# Fitting a nanobody to a DUF4180 protein

How can a binder cover a greasy patch that has charges all around it? The target, a DUF4180 domain-containing protein from Alphaproteobacteria, presents leucine, valine and tyrosine on its helices, bordered by basic and acidic side chains. The binder is a nanobody. Every structure and every effect on binding here is computed, not measured.

Target sequence: MSTYTLPAAGPPIATEDDARDVVGDALGQGAELVVIPVERLSPDFFRLGTGLAGAVLQKFTNYRLRVAIVGDISAYAAKSAPLRDFVRESNRRGEVRFLASEAEL

Starting nanobody: EVQLVESGGGVVQPGGSLRLSCVASRIIVSYDVMAWYRQTPGNQRDWLATIPPSGDTLYADSVKGRFTVSRDNAKNTVYLQMNSLRPEDTALYYCRDRDDKYWGQGTLVTVSS

Backbone model:
């Protein structure tokens, strides 16, 4: 499986347009999996009421790109039952996975 | 199994235009992620353009503004409109269903004076 891994350093993905740019880079490399470190996501991504997670992730799934979000999200998850539910269902479906580390890929 | 047939290639002068067609069977192009690639001898295939079910098309920087991907659902066909062609656009052009990883047979475009 061809993989495009974003570096941990860099501007956060904070808009649909940011996600679209990442998708273009992934398609240009022939990637099937995009690995996104948690630090590359705006904190608003983890606040489900903003709609950002849906908007961003839909861009990837619209182009049949799988996504792995890698890093510690426990601080976000501790204070949001909707986020915990979303992460659990997302991991169950497997198209978008939330993983503690790259070792879990 | 998915079958893809590209056509519309030919010889054109620099600055010219061509429209490539990709007729699909055993998939419905409007439900799948369809893409165009090109290849020169001895090189990897280069991604050019993608049209997903939503119609929100994406283009490689090298062709943005010059190439347009579209589809005709009634004919189950994807098109690549190529304008302002340059000698470096000379290549074998392929259509692909991204989900099934099948390649079409290709159609040759030659841009030369």
């Amino acid at each position: 499986m061809s993989t495009y891994t974003l570096p941990a350093a860099g501007p956060p993905i904070a808009t649909e347009d940011d996600a679209r740019d990442v998708v273009g880079d992934a398609l240009g490399q022939g990637a099937e999996l995009v690995v996104i470190p948690v630090e590359r996501l705006s904190p608003d991504f983890f606040r489900l009421g903003t709609g950002l997670a849906g908007a961003v992730l839909q861009k990837f799934t619209n182009y049949r790109l799988r996504v792995a979000i890698v890093g510690d999200i426990s601080a976000y998850a501790a204070k949001s039952a909707p986020l915990r539910d979303f992460v659990r269902e997302s991991n169950r479906r497997g198209e978008v996975r939330f993983l503690a580390s790259e070792a879990e890929l | 199994e998915v079958q893809l047939v590209e056509s519309g290639g030919g010889v054109v002068q620099p600055g010219g235009s061509l429209r490539l067609s990709c007729v699909a069977s055993r998939i419905i192009v409007s439900y799948d992620v369809m893409a165009w690639y090109r290849q020169t001898p001895g090189n990897q295939r280069d991604w050019l353009a993608t049209i997903p079910p939503s119609g929100d098309t994406l283009y490689a920087d090298s062709v943005k503004g010059r190439f347009t991907v579209s589809r005709d659902n009634a004919k189950n066909t994807v098109y690549l409109q190529m304008n302002s062609l340059r000698p470096e656009d000379t290549a074998l052009y392929y259509c692909r269903d991204r989900d099934d990883k099948y390649w079409g047979q290709g159609t040759l475009v030659t841009v030369s004076s």

Numbering runs sequentially along each chain and follows no antibody scheme. Each step edits the binder, starting from the best design so far.

## The helical face and its edge

Is it true that T50->Y, in CDR2, weakens predicted binding? Yes, the variant does worse. T50 lies against the target's L27 and Y63, whereas the tyrosine variant has no reliable placement. The ring is probably too bulky for this space, and threonine stays.

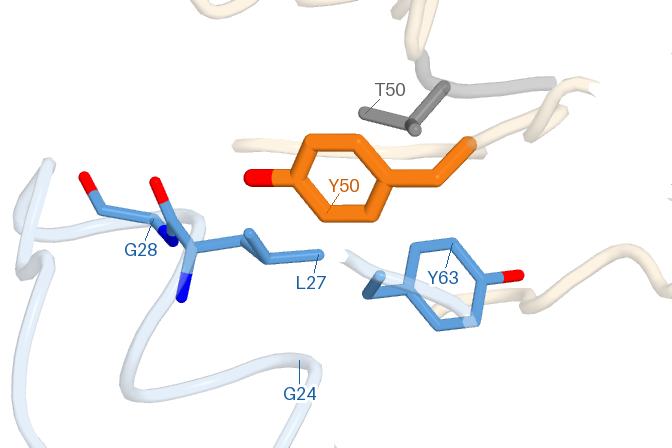
T50->Y near the target's L27 and Y63, with the old side chain gray, the new one orange and target residues blue. Only one of the repeated predictions is pictured each time, with dashes for its possible hydrogen bonds; the discussion ignores those that don't recur across predictions.

True or false: does L58->T, also in CDR2, leave predicted binding about the same? False, it is weaker. L58 rests on the target's R20, V23 and Y63, and with threonine the complex becomes uncertain. A shorter, more polar side chain likely covers this patch poorly, so leucine remains.

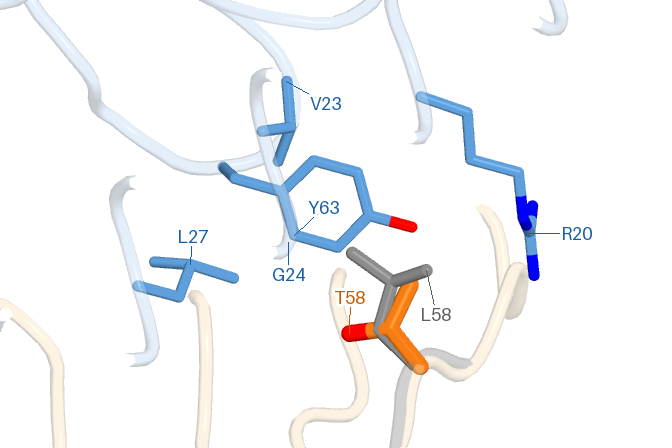
L58->T, overlaid on the earlier pose, near the target's R20, V23 and Y63.

Does P52->I/L58->I, both in CDR2, match, exceed or fall short of the starting design's predicted binding? It exceeds it, and both edits are kept. I52 meets the target's N62 and Y63 as proline did, and I58 keeps leucine's partners. The binder's D56 and T57 gain hydrogen bonds to Y63, while its Y31, V33 and R98 each lose a contact. CDR2 may sit more snugly, but neither edit can be credited alone.

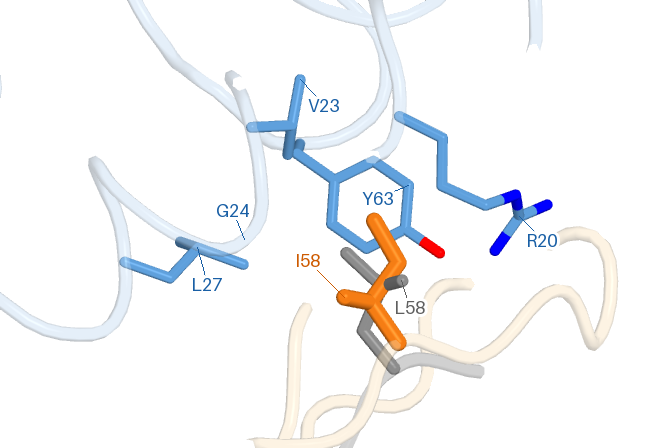
The L58->I edit beside the target's R20, V23 and Y63.

Would a colleague be right to expect poorer binding from Y31->L in CDR1? No, it is predicted to bind more strongly and becomes the best design so far. Y31 only grazes the target's R64. L31 hydrogen-bonds to it through the backbone, and the binder's R98 gains a bond to R64's backbone. The benefit may come from how the loop settles, since the leucine side chain makes no evident contact.

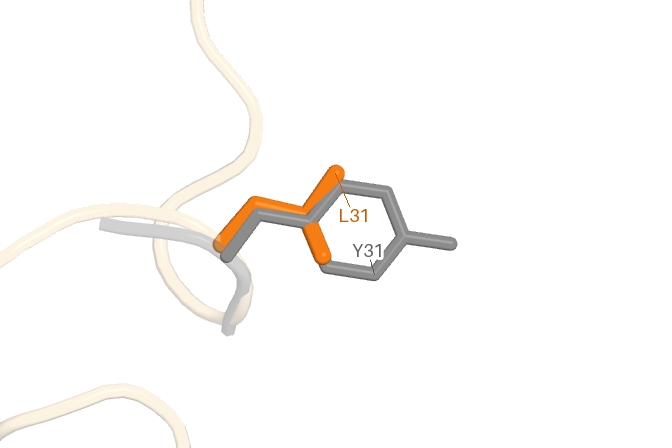
Y31->L, with no target residue close enough to be drawn.

Does the claim hold that I52->T/I58->P makes little difference to predicted binding? No, the variant is far worse and is dropped. The isoleucines flank the target's Y63, and without them no convincing arrangement emerges. Both edits remove nonpolar bulk, and proline may also strain the backbone, but their effects cannot be separated.

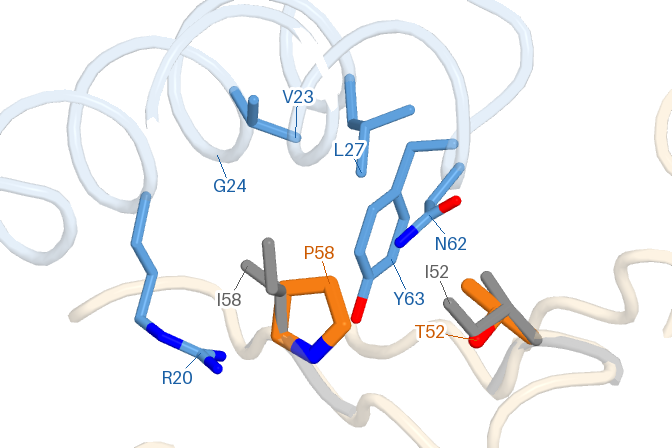
I52->T/I58->P on the earlier pose, with the target's R20, V23, N62 and Y63.

## Around the target's R20, K59 and Y63

Where does D56->F/T57->N, in CDR2, stand against the best design so far? Its predicted binding falls far short. D56 forms salt bridges with the target's R20 and K59 and hydrogen-bonds to Y63, while T57's backbone bonds to R20 and Y63. The variant cannot be placed with confidence. Losing the negative charge is a plausible cause, though this step does not isolate it. Neither edit is kept.

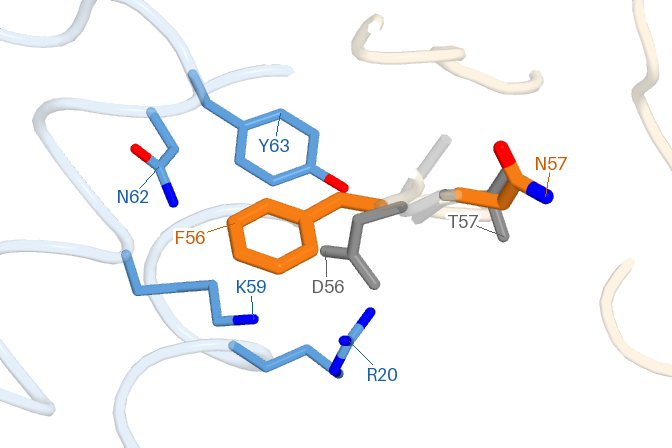
D56->F/T57->N on the earlier pose, near the target's R20, K59 and Y63.

Is I52->E predicted to bind more poorly? Yes, by a wide margin, so isoleucine stays. Its packing against the target's N62 and Y63 gives way to an uncertain complex. Although the target's K59 is nearby, a carboxylate here probably pays too much to shed its water.

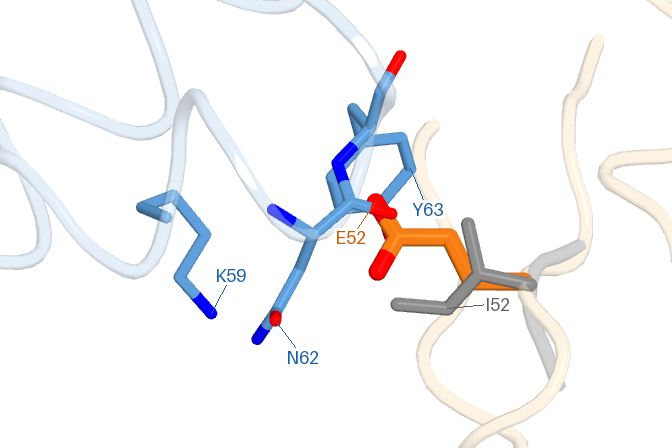
I52->E on the earlier pose, beside the target's K59, N62 and Y63.

True or false: is predicted binding about equal after D56->E? True. Glutamate preserves both salt bridges, to the target's R20 and K59, and a hydrogen bond to Y63. Backbone-mediated bonds involving the binder's L31, T57 and R98 disappear at no clear cost, which suggests that the charge matters more than its exact reach. With no gain, aspartate is retained.

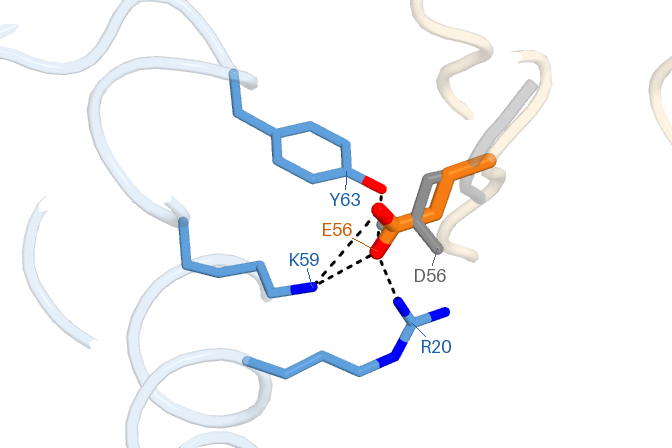
D56->E with the target's R20, K59 and Y63.

Does T57->P retain, improve or reduce predicted binding? It reduces it, and threonine stays. P57 keeps the backbone hydrogen bond to the target's R20 but loses the one to Y63, as might be expected of a residue with no amide hydrogen. The binder's R98 also loses its bond to the target's R64. Glutamate at 56 tolerated those same losses, so proline's rigidity may contribute too.

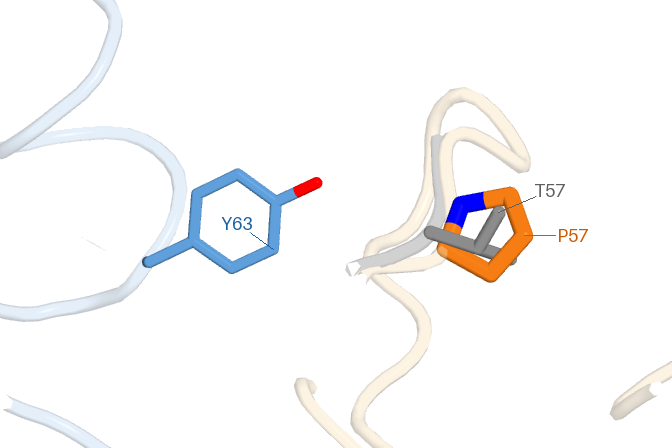
T57->P next to the target's Y63.

Is it fair to suspect that V33->M, in CDR1, binds less well? No, the prediction is for stronger binding, and the edit is carried forward. Valine touches only the target's R64, while methionine reaches Y63 as well. Its long, flexible side chain seems to fill the space between them, outweighing the loss of the binder's L31 backbone bond to R64.

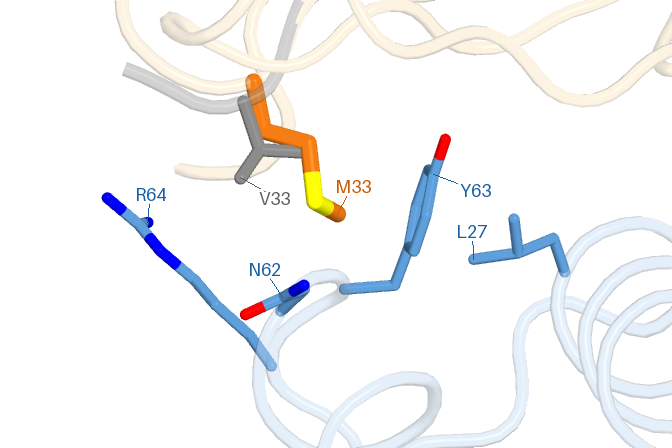
V33->M among the target's L27, N62, Y63 and R64.

Can D56->S be said to leave predicted binding unchanged? No, it is far weaker and is set aside. Serine can hydrogen-bond, but it cannot replace aspartate's salt bridges to the target's R20 and K59, and the variant finds no dependable fit. Polarity without charge appears insufficient.

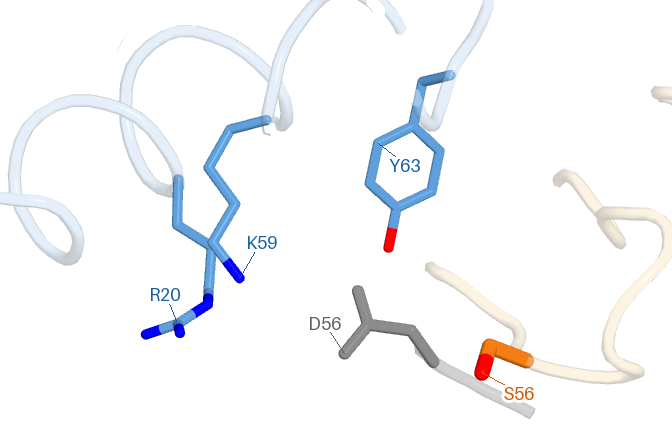
D56->S near the target's R20, K59 and Y63.

How does D56->Y compare with the best design so far? It falls far short in predicted binding, so aspartate remains. A ring could in principle lie against the target's R20 or K59, yet no trustworthy complex replaces the salt-bridged one. Small and large neutral residues both fare badly here while glutamate holds, which points to charge as the requirement.

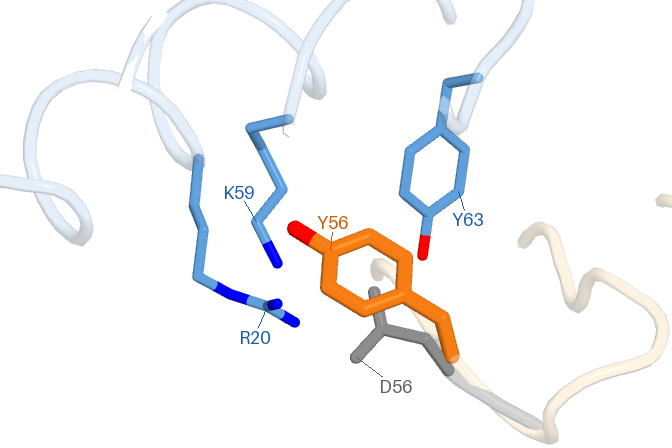
D56->Y on the earlier pose, with the target's R20, K59 and Y63.

## Around the target's R64

Is it true that D32->R, in CDR1, lowers predicted binding? Yes, and it is not kept. D32 forms a salt bridge with the target's R64, whereas arginine finds no lasting partner and is probably repelled. The binder's D61 also ends up near the target's D25, another pairing of like charges.

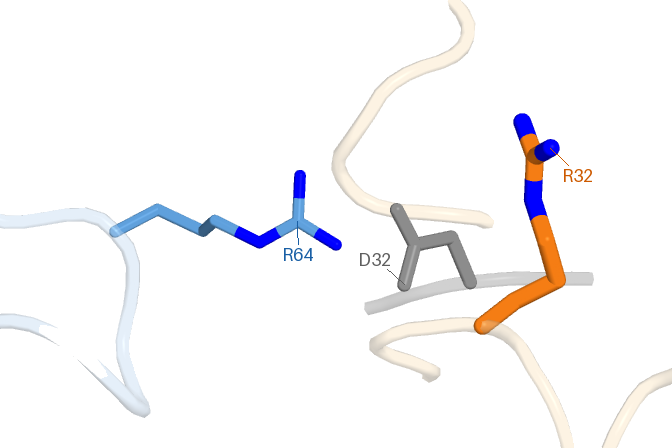
D32->R beside the target's R64.

True or false: is R98->K, in CDR3, predicted to bind about as well? True. Arginine hydrogen-bonds to the backbone of the target's Y63 and R64 and leans against R64. Lysine keeps only the packing, so those bonds seem dispensable. As nothing is gained, arginine stays.

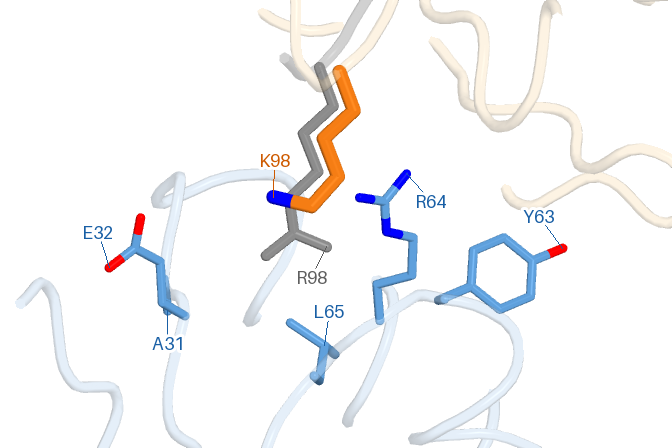
R98->K near the target's E32, Y63 and R64.

Does D32->Y/D99->M, spanning CDR1 and CDR3, hold, raise or lower predicted binding? It lowers it sharply, and both aspartates are retained. Each forms a salt bridge with the target's R64, and without them the binder has no well-defined position. Leaving that arginine without an acidic partner is the likely cost, although each edit's share is unknown.

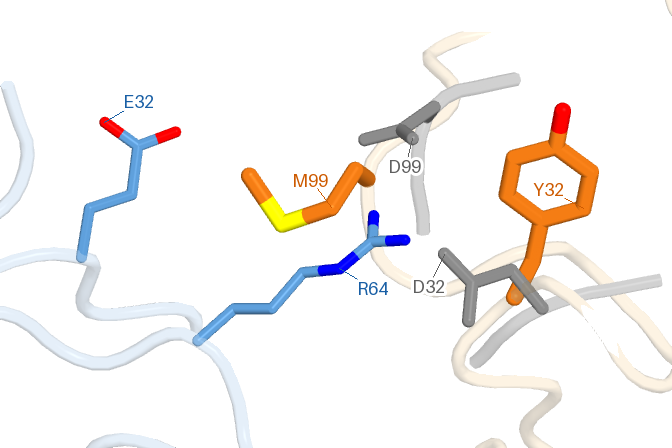
D32->Y/D99->M on the earlier pose, with the target's E32 and R64.

Should we expect poorer binding from M33->G? Yes, it is predicted to be much poorer, and methionine stays. Glycine has no side chain to lay across the target's Y63 and R64, and the modelled complex becomes unreliable. It probably leaves a gap and may loosen CDR1.

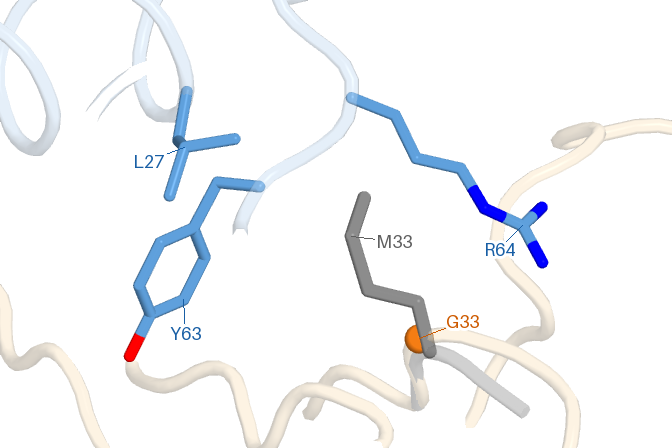
M33->G on the earlier pose, near the target's L27, Y63 and R64.

## What this target wants

The best design overall carries Y31->L/V33->M/P52->I/L58->I. It is predicted to bind far better than the start, with moderate confidence in the modelled interface.

Final nanobody: EVQLVESGGGVVQPGGSLRLSCVASRIIVSLDMMAWYRQTPGNQRDWLATIIPSGDTIYADSVKGRFTVSRDNAKNTVYLQMNSLRPEDTALYYCRDRDDKYWGQGTLVTVSS

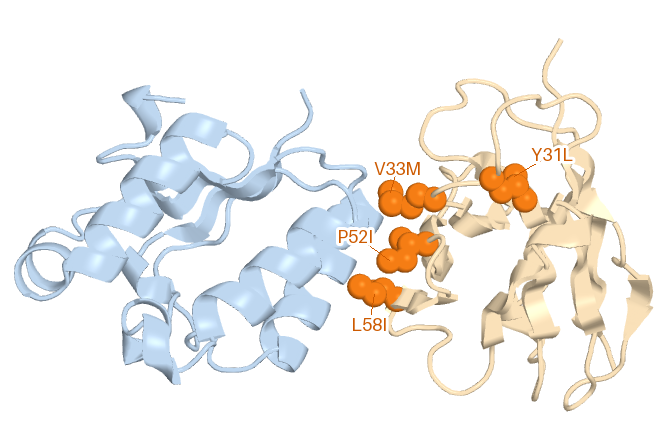
The whole final complex, with the target pale blue, the binder pale orange and side chains that differ from the start as orange spheres.

The predictions favor nonpolar side chains around the target's Y63: methionine at binder position 33 and isoleucines at 52 and 58, with a compact threonine at 50. The binder's framework W47, never edited, covers the target's G24, L27 and G28.

At the rim, they favor acids facing the target's basic residues: aspartate or glutamate at binder position 56 for R20 and K59, and aspartates at 32 and 99 for R64, though 99 is never tested alone. Leucine is preferred to tyrosine at 31, and either arginine or lysine serves at 98.

In the binder, the predictions argue against a neutral residue at 56, a positive charge at 32, an acid at 52, a bulky ring at 50, proline at 57, and trimming the nonpolar side chains at 33 or 58.